Substitutions in a Minibinder Against a Salipaludibacillus Phage Protein

A lone tryptophan sits among histidines and charged residues on the helical face of this target, a phage protein from Salipaludibacillus (possibly a single domain of it). The binder was a helical protein of 76 residues. All structures and binding effects described here were computed, and none was measured.

Target sequence: MAREELLKDVQTLLYELKETPILKNQTIFRLNETIKELRNMELNPNFTGTIQEIHIFADKVITSSHPNDVVHHHSLNIARWIEEVGLLINGGGKVTIDYEQRKGREV

Starting binder sequence: SAFYRSLSPEEQSLVDFQPLYVKNYNRLRREARAAIASGRESAEERRQRNARIVQVLRLSNDYKERYLEYRRRAAQ

Folding the sequences together gives this model.
Amino acid sequence: MAREELLKDVQTLLYELKETPILKNQTIFRLNETIKELRNMELNPNFTGTIQEIHIFADKVITSSHPNDVVHHHSLNIARWIEEVGLLINGGGKVTIDYEQRKGREV
Amino acid sequence: SAFYRSLSPEEQSLVDFQPLYVKNYNRLRREARAAIASGRESAEERRQRNARIVQVLRLSNDYKERYLEYRRRAAQ
């Protein structure tokens, strides 16, 4: 499915950004193009904000004179985005895992 | 600004997105009210939306807590 493949690509690209000390231009350009496609798709509205955040982030990296600094500044956001995109992949954006709800699932 | 420069890189990243967190929180709340009025949302979908609203509110509140702490220190 094209949507699920694009979400998996975003997750892979974000993970690569998080784990690679030197930004590859190909990675950020592909992330930006992929996120643009996802913004044109119907996604679970609980996470359309996630897609917007990632798009703004990619744009900041592309337009910055210090793109590696931008990536490093957002390391915690990148980790969170990887998790949120994973929720979109698994069950279309169901929010079943929450640090506040670990003890009381499906209340 | 002096407030922004006083933050760690991780805190700065939260500030950068704070307006979007507020916007998404307000959107989700509007959609929750509309879903109640229409009756179209399942109990599970409502639970998932409410859980997400709490997550986004917490992200928005992290900024507020940092700003209030900065203001308190500046007043000393």
């Amino acid at each position: 499915m094209a949507r699920e493949e694009l979400l998996k690509d975003v997750q892979t690209l974000l993970y690569e950004l998080k784990e690679t000390p030197i930004l590859k231009n190909q990675t950020i350009f592909r992330l930006n193009e992929t996120i643009k496609e996802l913004r044109n798709m119907e996604l679970n509205p609980n996470f359309t904000g996630t897609i917007q955040e990632i798009h703004i982030f990619a744009d900041k990296v592309i337009t910055s004179s210090h793109p590696n600094d931008v990536v490093h500044h957002h390391s915690l956001n990148i980790a969170r985005w990887i998790e949120e995109v994973g929720l979109l992949i698994n069950g279309g954006g169901k929010v079943t895992i929450d640090y506040e709800q670990r003890k009381g699932r499906e209340v | 600004s002096a407030f922004y420069r006083s933050l760690s890189p991780e805190e700065q990243s939260l500030v950068d997105f704070q307006p979007l967190y507020v916007k998404n929180y307000n959107r989700l709340r509007r959609e929750a009210r509309a879903a109640i009025a229409s009756g179209r949302e399942s109990a599970e979908e409502r639970r998932q939306r409410n859980a997400r609203i709490v997550q986004v509110l917490r992200l928005s509140n992290d900024y507020k807590e940092r700003y209030l702490e900065y203001r308190r220190r500046a007043a000393q």

At the start, the binder's second helix placed F17 against the target's W81, F57, I56, H74 and E53, while its third helix reached the target's loops. Each design was made from, and compared with, the best so far, called the parent.

1. L59A vs. the parent: predicted to be far weaker. In the binder's third helix, L59 had packed against the target's R80. With alanine, no reliable binding pose emerged, perhaps because a methyl group cannot cover an arginine's long hydrocarbon stem.

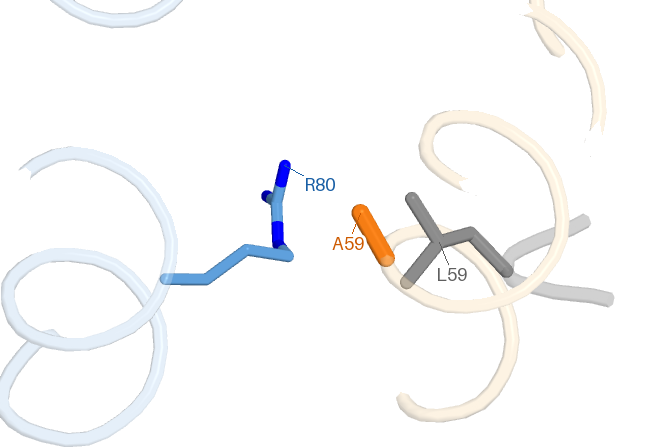
Binder L59A near target R80, with the old side chain gray, the new one orange and the target's residues blue. Only one of the repeated predictions is pictured each time, with dashes for its possible hydrogen bonds; the description keeps to bonds found in a majority of the models.

2. L28F was predicted to make binding much weaker. L28, in the second helix, had only grazed the target's P45 and N46, yet the variant found no dependable pose. So slight a contact does not explain the loss, though the ring may have been too bulky.

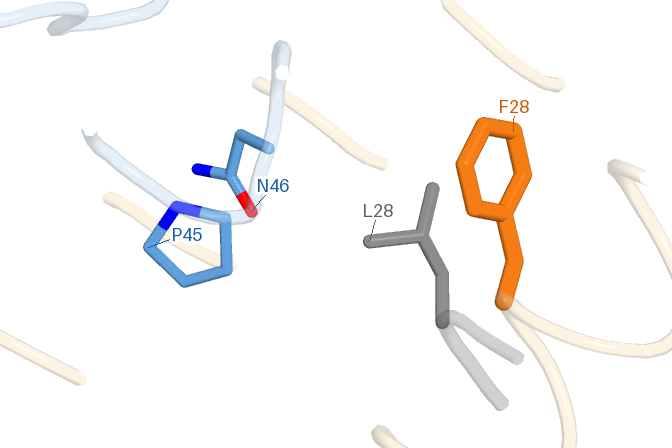
Binder L28F near target P45 and N46.

3. The L59V variant was expected to bind far less tightly than the parent. Valine kept the hydrophobic character but, like alanine, gave no trustworthy pose. Both results suggest that leucine's reach toward the target's R80 mattered.

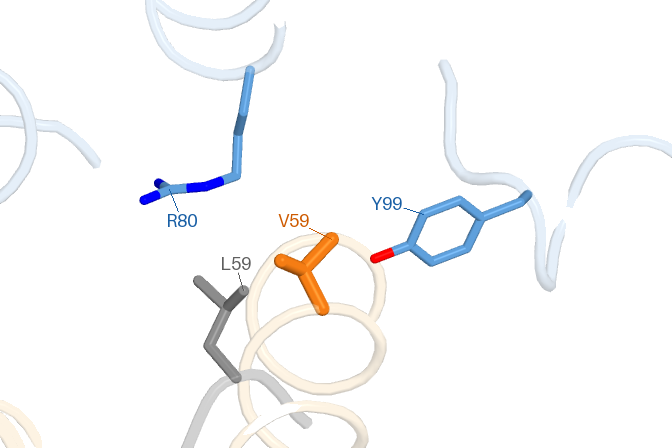
Binder L59V near target R80 and Y99.

4. Q48L with R49F vs. the parent: far weaker in the prediction. In the third helix, Q48 had rested on the target's K94 and R49 had brushed N46. Hydrophobic replacements may have suited these polar loop residues poorly, but the resulting lack of a clear pose could not be assigned to either substitution.

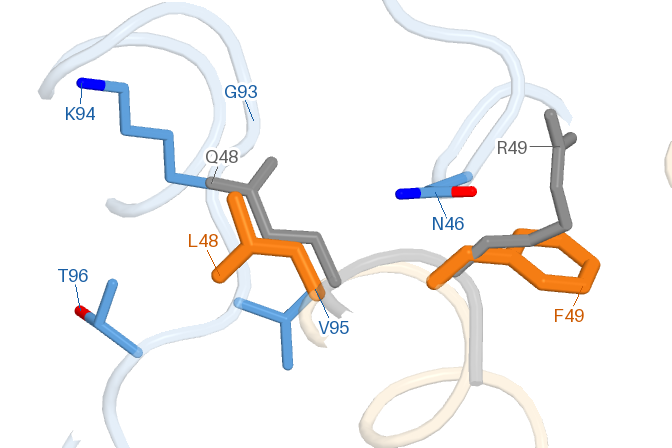
Binder Q48L and R49F near target N46, K94 and V95.

5. L20M made predicted binding much weaker. L20, in the second helix, had lain against the target's Q52 and E53. Methionine is similar in size but unbranched and more flexible, and its uncertain pose suggested that shape counted here.

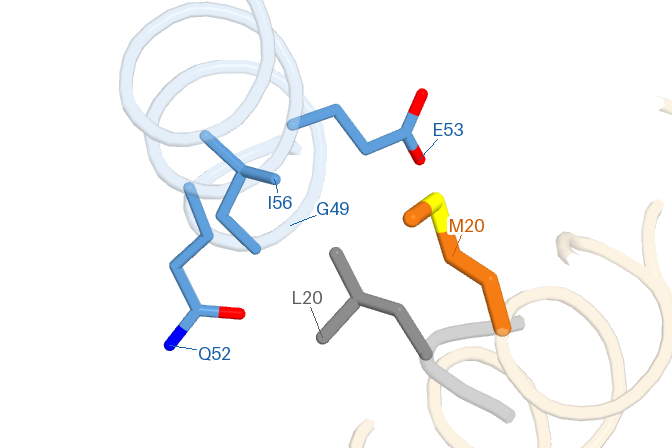
Binder L20M near target Q52, E53 and I56.

6. The Y21R variant was expected to bind more tightly than the parent. Y21, in the second helix, had packed on the target's E53 and hydrogen-bonded to R80. Arginine kept the packing, formed a salt bridge with E53 and hydrogen-bonded to the target's N77. These gains apparently outweighed the like charge of nearby R80 and a shift in pose that cost packing on the target's V95 and Y99. This design became the parent.

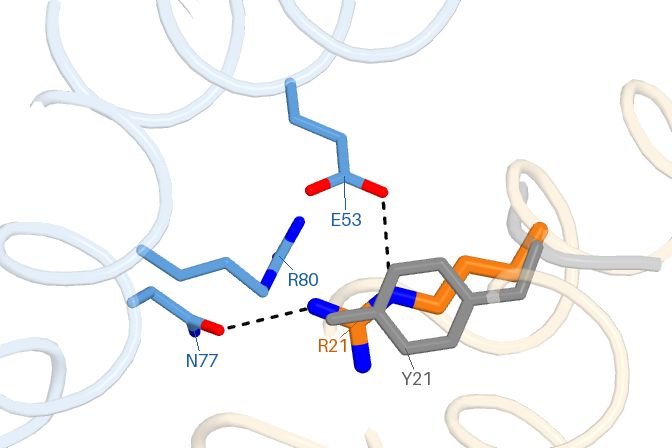
Binder Y21R near target E53, N77 and R80.

7. E31V vs. the parent: computed to be far weaker. E31, in the second helix, had made only a glancing contact with the target's P45. Valine removed a charge and favors helices less, but the contacts did not explain why no convincing pose remained.

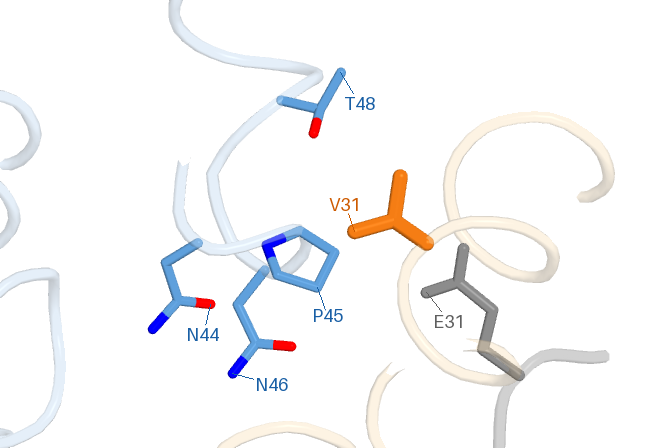
Binder E31V near target P45 and N46.

8. E31Y made modelled binding much weaker. The binder adopted a different pose, with the tyrosine on the target's D59 and T63 rather than near P45. Since valine had also fared badly, glutamate's charge or polarity may have helped maintain the original arrangement.

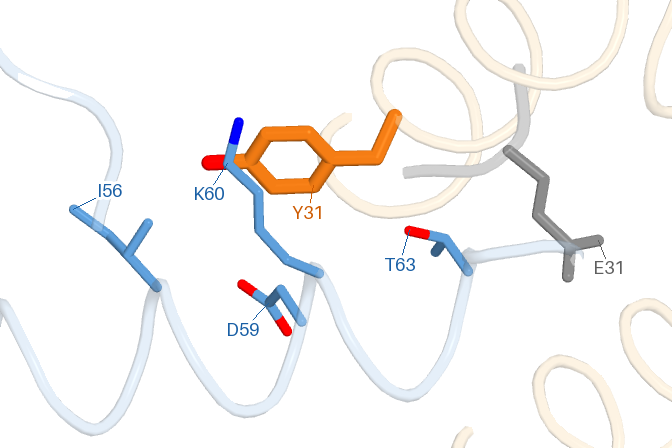
Binder E31Y near target D59 and T63.

9. The S13V variant was predicted to bind more tightly than the parent. S13, in the second helix, had touched the target's H74 and hydrogen-bonded to it and to N77. Valine gave up those bonds and packed against both H73 and H74, whose rings probably suited a small nonpolar neighbor. As the pose shifted, binder D16 gained a salt bridge with the target's K60, and binder A51 regained V95. S13V joined Y21R in the parent.

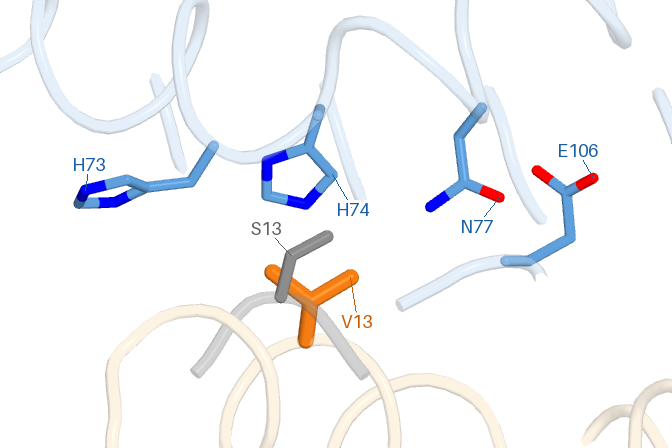
Binder S13V near target H73, H74 and N77.

10. Q55N vs. the parent: predicted to be much weaker. Q55, in the third helix, had packed on the target's V95. Asparagine, shorter by one methylene, lost that contact and only skimmed the target's R80 and E84 in a shifted pose. The amide evidently needed the longer stem.

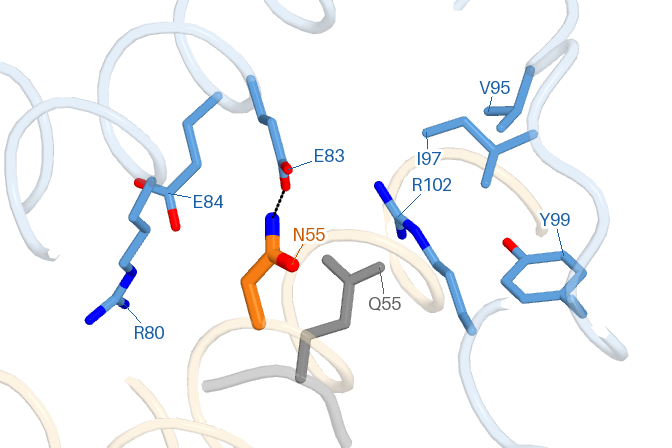
Binder Q55N near target R80, E84 and V95.

11. R52M was computed to make binding far weaker. In the third helix, R52 had formed a salt bridge with the target's E84, hydrogen-bonded to the backbone of N46 and packed on N46 and F47. Methionine kept the packing and touched E84, but could form neither bond, and the pose moved. Escaping the like charge of the target's R80 seemingly did not compensate.

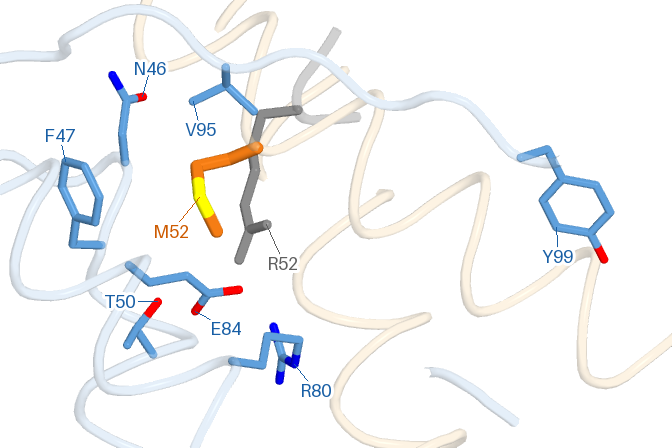
Binder R52M near target N46, F47, R80 and E84.

12. The R49F variant was expected to bind far less tightly than the parent. R49 had lightly touched the target's P45 and N46, whereas phenylalanine packed on N46. However, the binder shifted, its R27 losing a hydrogen bond to the target's T48 and its Q48 leaving K94. R49F could thus have accounted for the result of design 4, although Q48L was never tested alone.

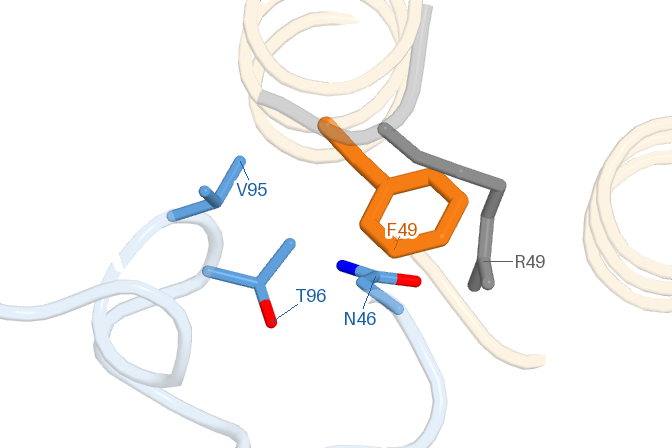
Binder R49F near target N46, V95 and T96.

13. L20G vs. the parent: far weaker, as modelled. Glycine removed the side chain that had packed on the target's Q52 and E53, and it also tends to destabilize helices. As with methionine, no pose was credible, supporting a need for leucine's shape.

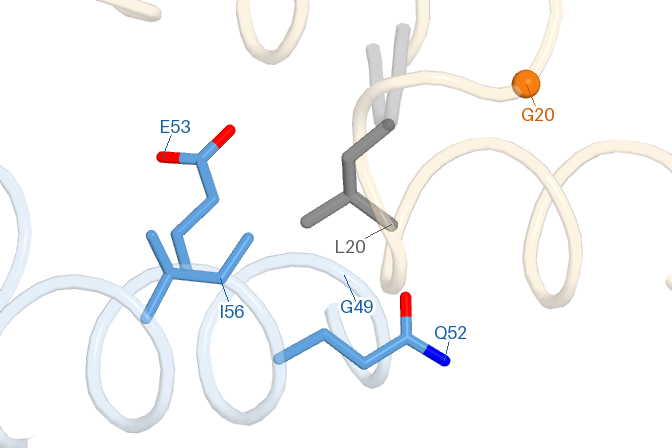
Binder L20G near target Q52, E53 and I56.

14. L14Y with R66V made predicted binding stronger. L14, in the second helix, had packed on the target's V107, while the tyrosine made no consistent contact. R66, in the fourth helix, had grazed V107, while the valine settled on the target's G104. In the shifted pose, binder S6, L7 and E11 engaged the target's R105, although contacts with its T48, K94 and V95 were lost. Removing an arginine may have eased the approach of this basic tail, but neither substitution was isolated. Both were carried forward.

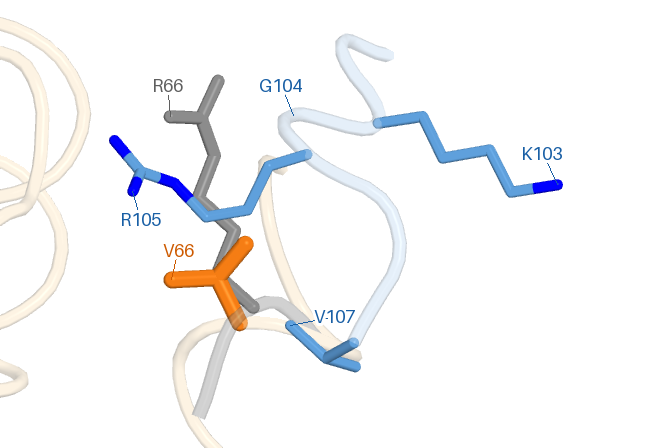
Binder R66V near target G104, R105 and V107.

15. The P9L variant was expected to bind less tightly than the parent. Leucine packed on the target's H73 just as proline had, but the pose moved and binder S6, L7 and E11 lost their hold on the target's R105. Proline's rigidity at the start of the second helix may have positioned these neighbors.

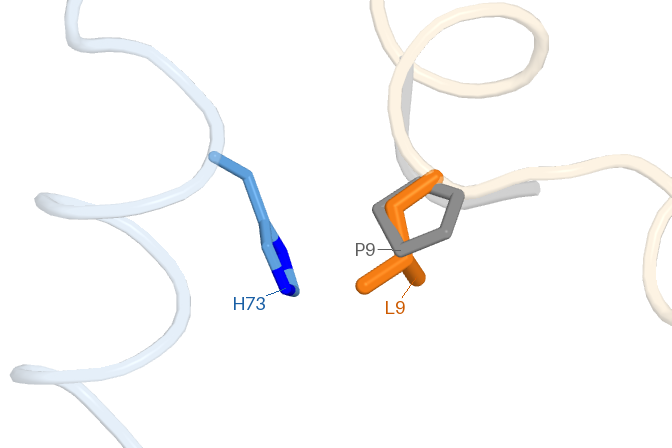
Binder P9L near target H73.

16. V54R vs. the parent: predicted to be roughly equivalent. V54, in the third helix, had packed on the target's I97. Arginine made only slight contact there, and binder R49 stopped packing on the target's N46. These losses appeared to cost little, but the parent was retained.

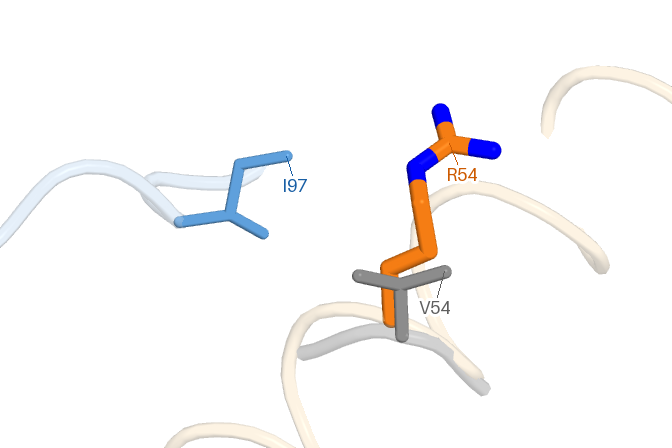
Binder V54R near target I97.

The best design was design 14, carrying S13V, L14Y, Y21R and R66V. It was predicted to bind far better than the starting binder, with a confidently modelled interface.

Final binder sequence: SAFYRSLSPEEQVYVDFQPLRVKNYNRLRREARAAIASGRESAEERRQRNARIVQVLRLSNDYKEVYLEYRRRAAQ

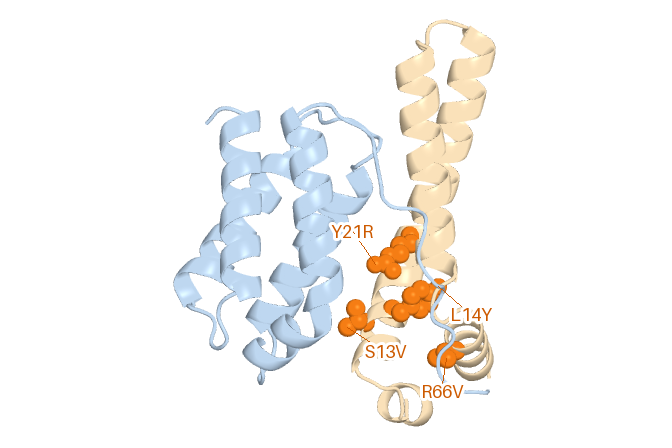
The final complex, with the target pale blue, the binder pale orange and the side chains that differ from the start as orange spheres.

On the target's helical face, the predictions favored a small hydrophobic side chain at binder position 13 against H73 and H74, leucine at 20 against Q52 and E53, and arginine at 21 to pair with E53 and N77. Binder F17 stayed against the target's W81 but was never varied. From the binder's third helix, they favored R52 for the target's E84 and N46 backbone, Q55 for its V95, and L59 for its R80. At the target's basic tail, they favored binder Y14 and V66 as a pair, with P9 retained and S6, L7 and E11 holding the target's R105.

The predictions disfavored shortening binder residues 55 or 59, replacing L20 with methionine or glycine, and removing the charge at 52. They also disfavored the hydrophobic and aromatic substitutions tried at 28, 31 and 49, near the target's P45 and N46, where a light contact did not mean that a position was free to change.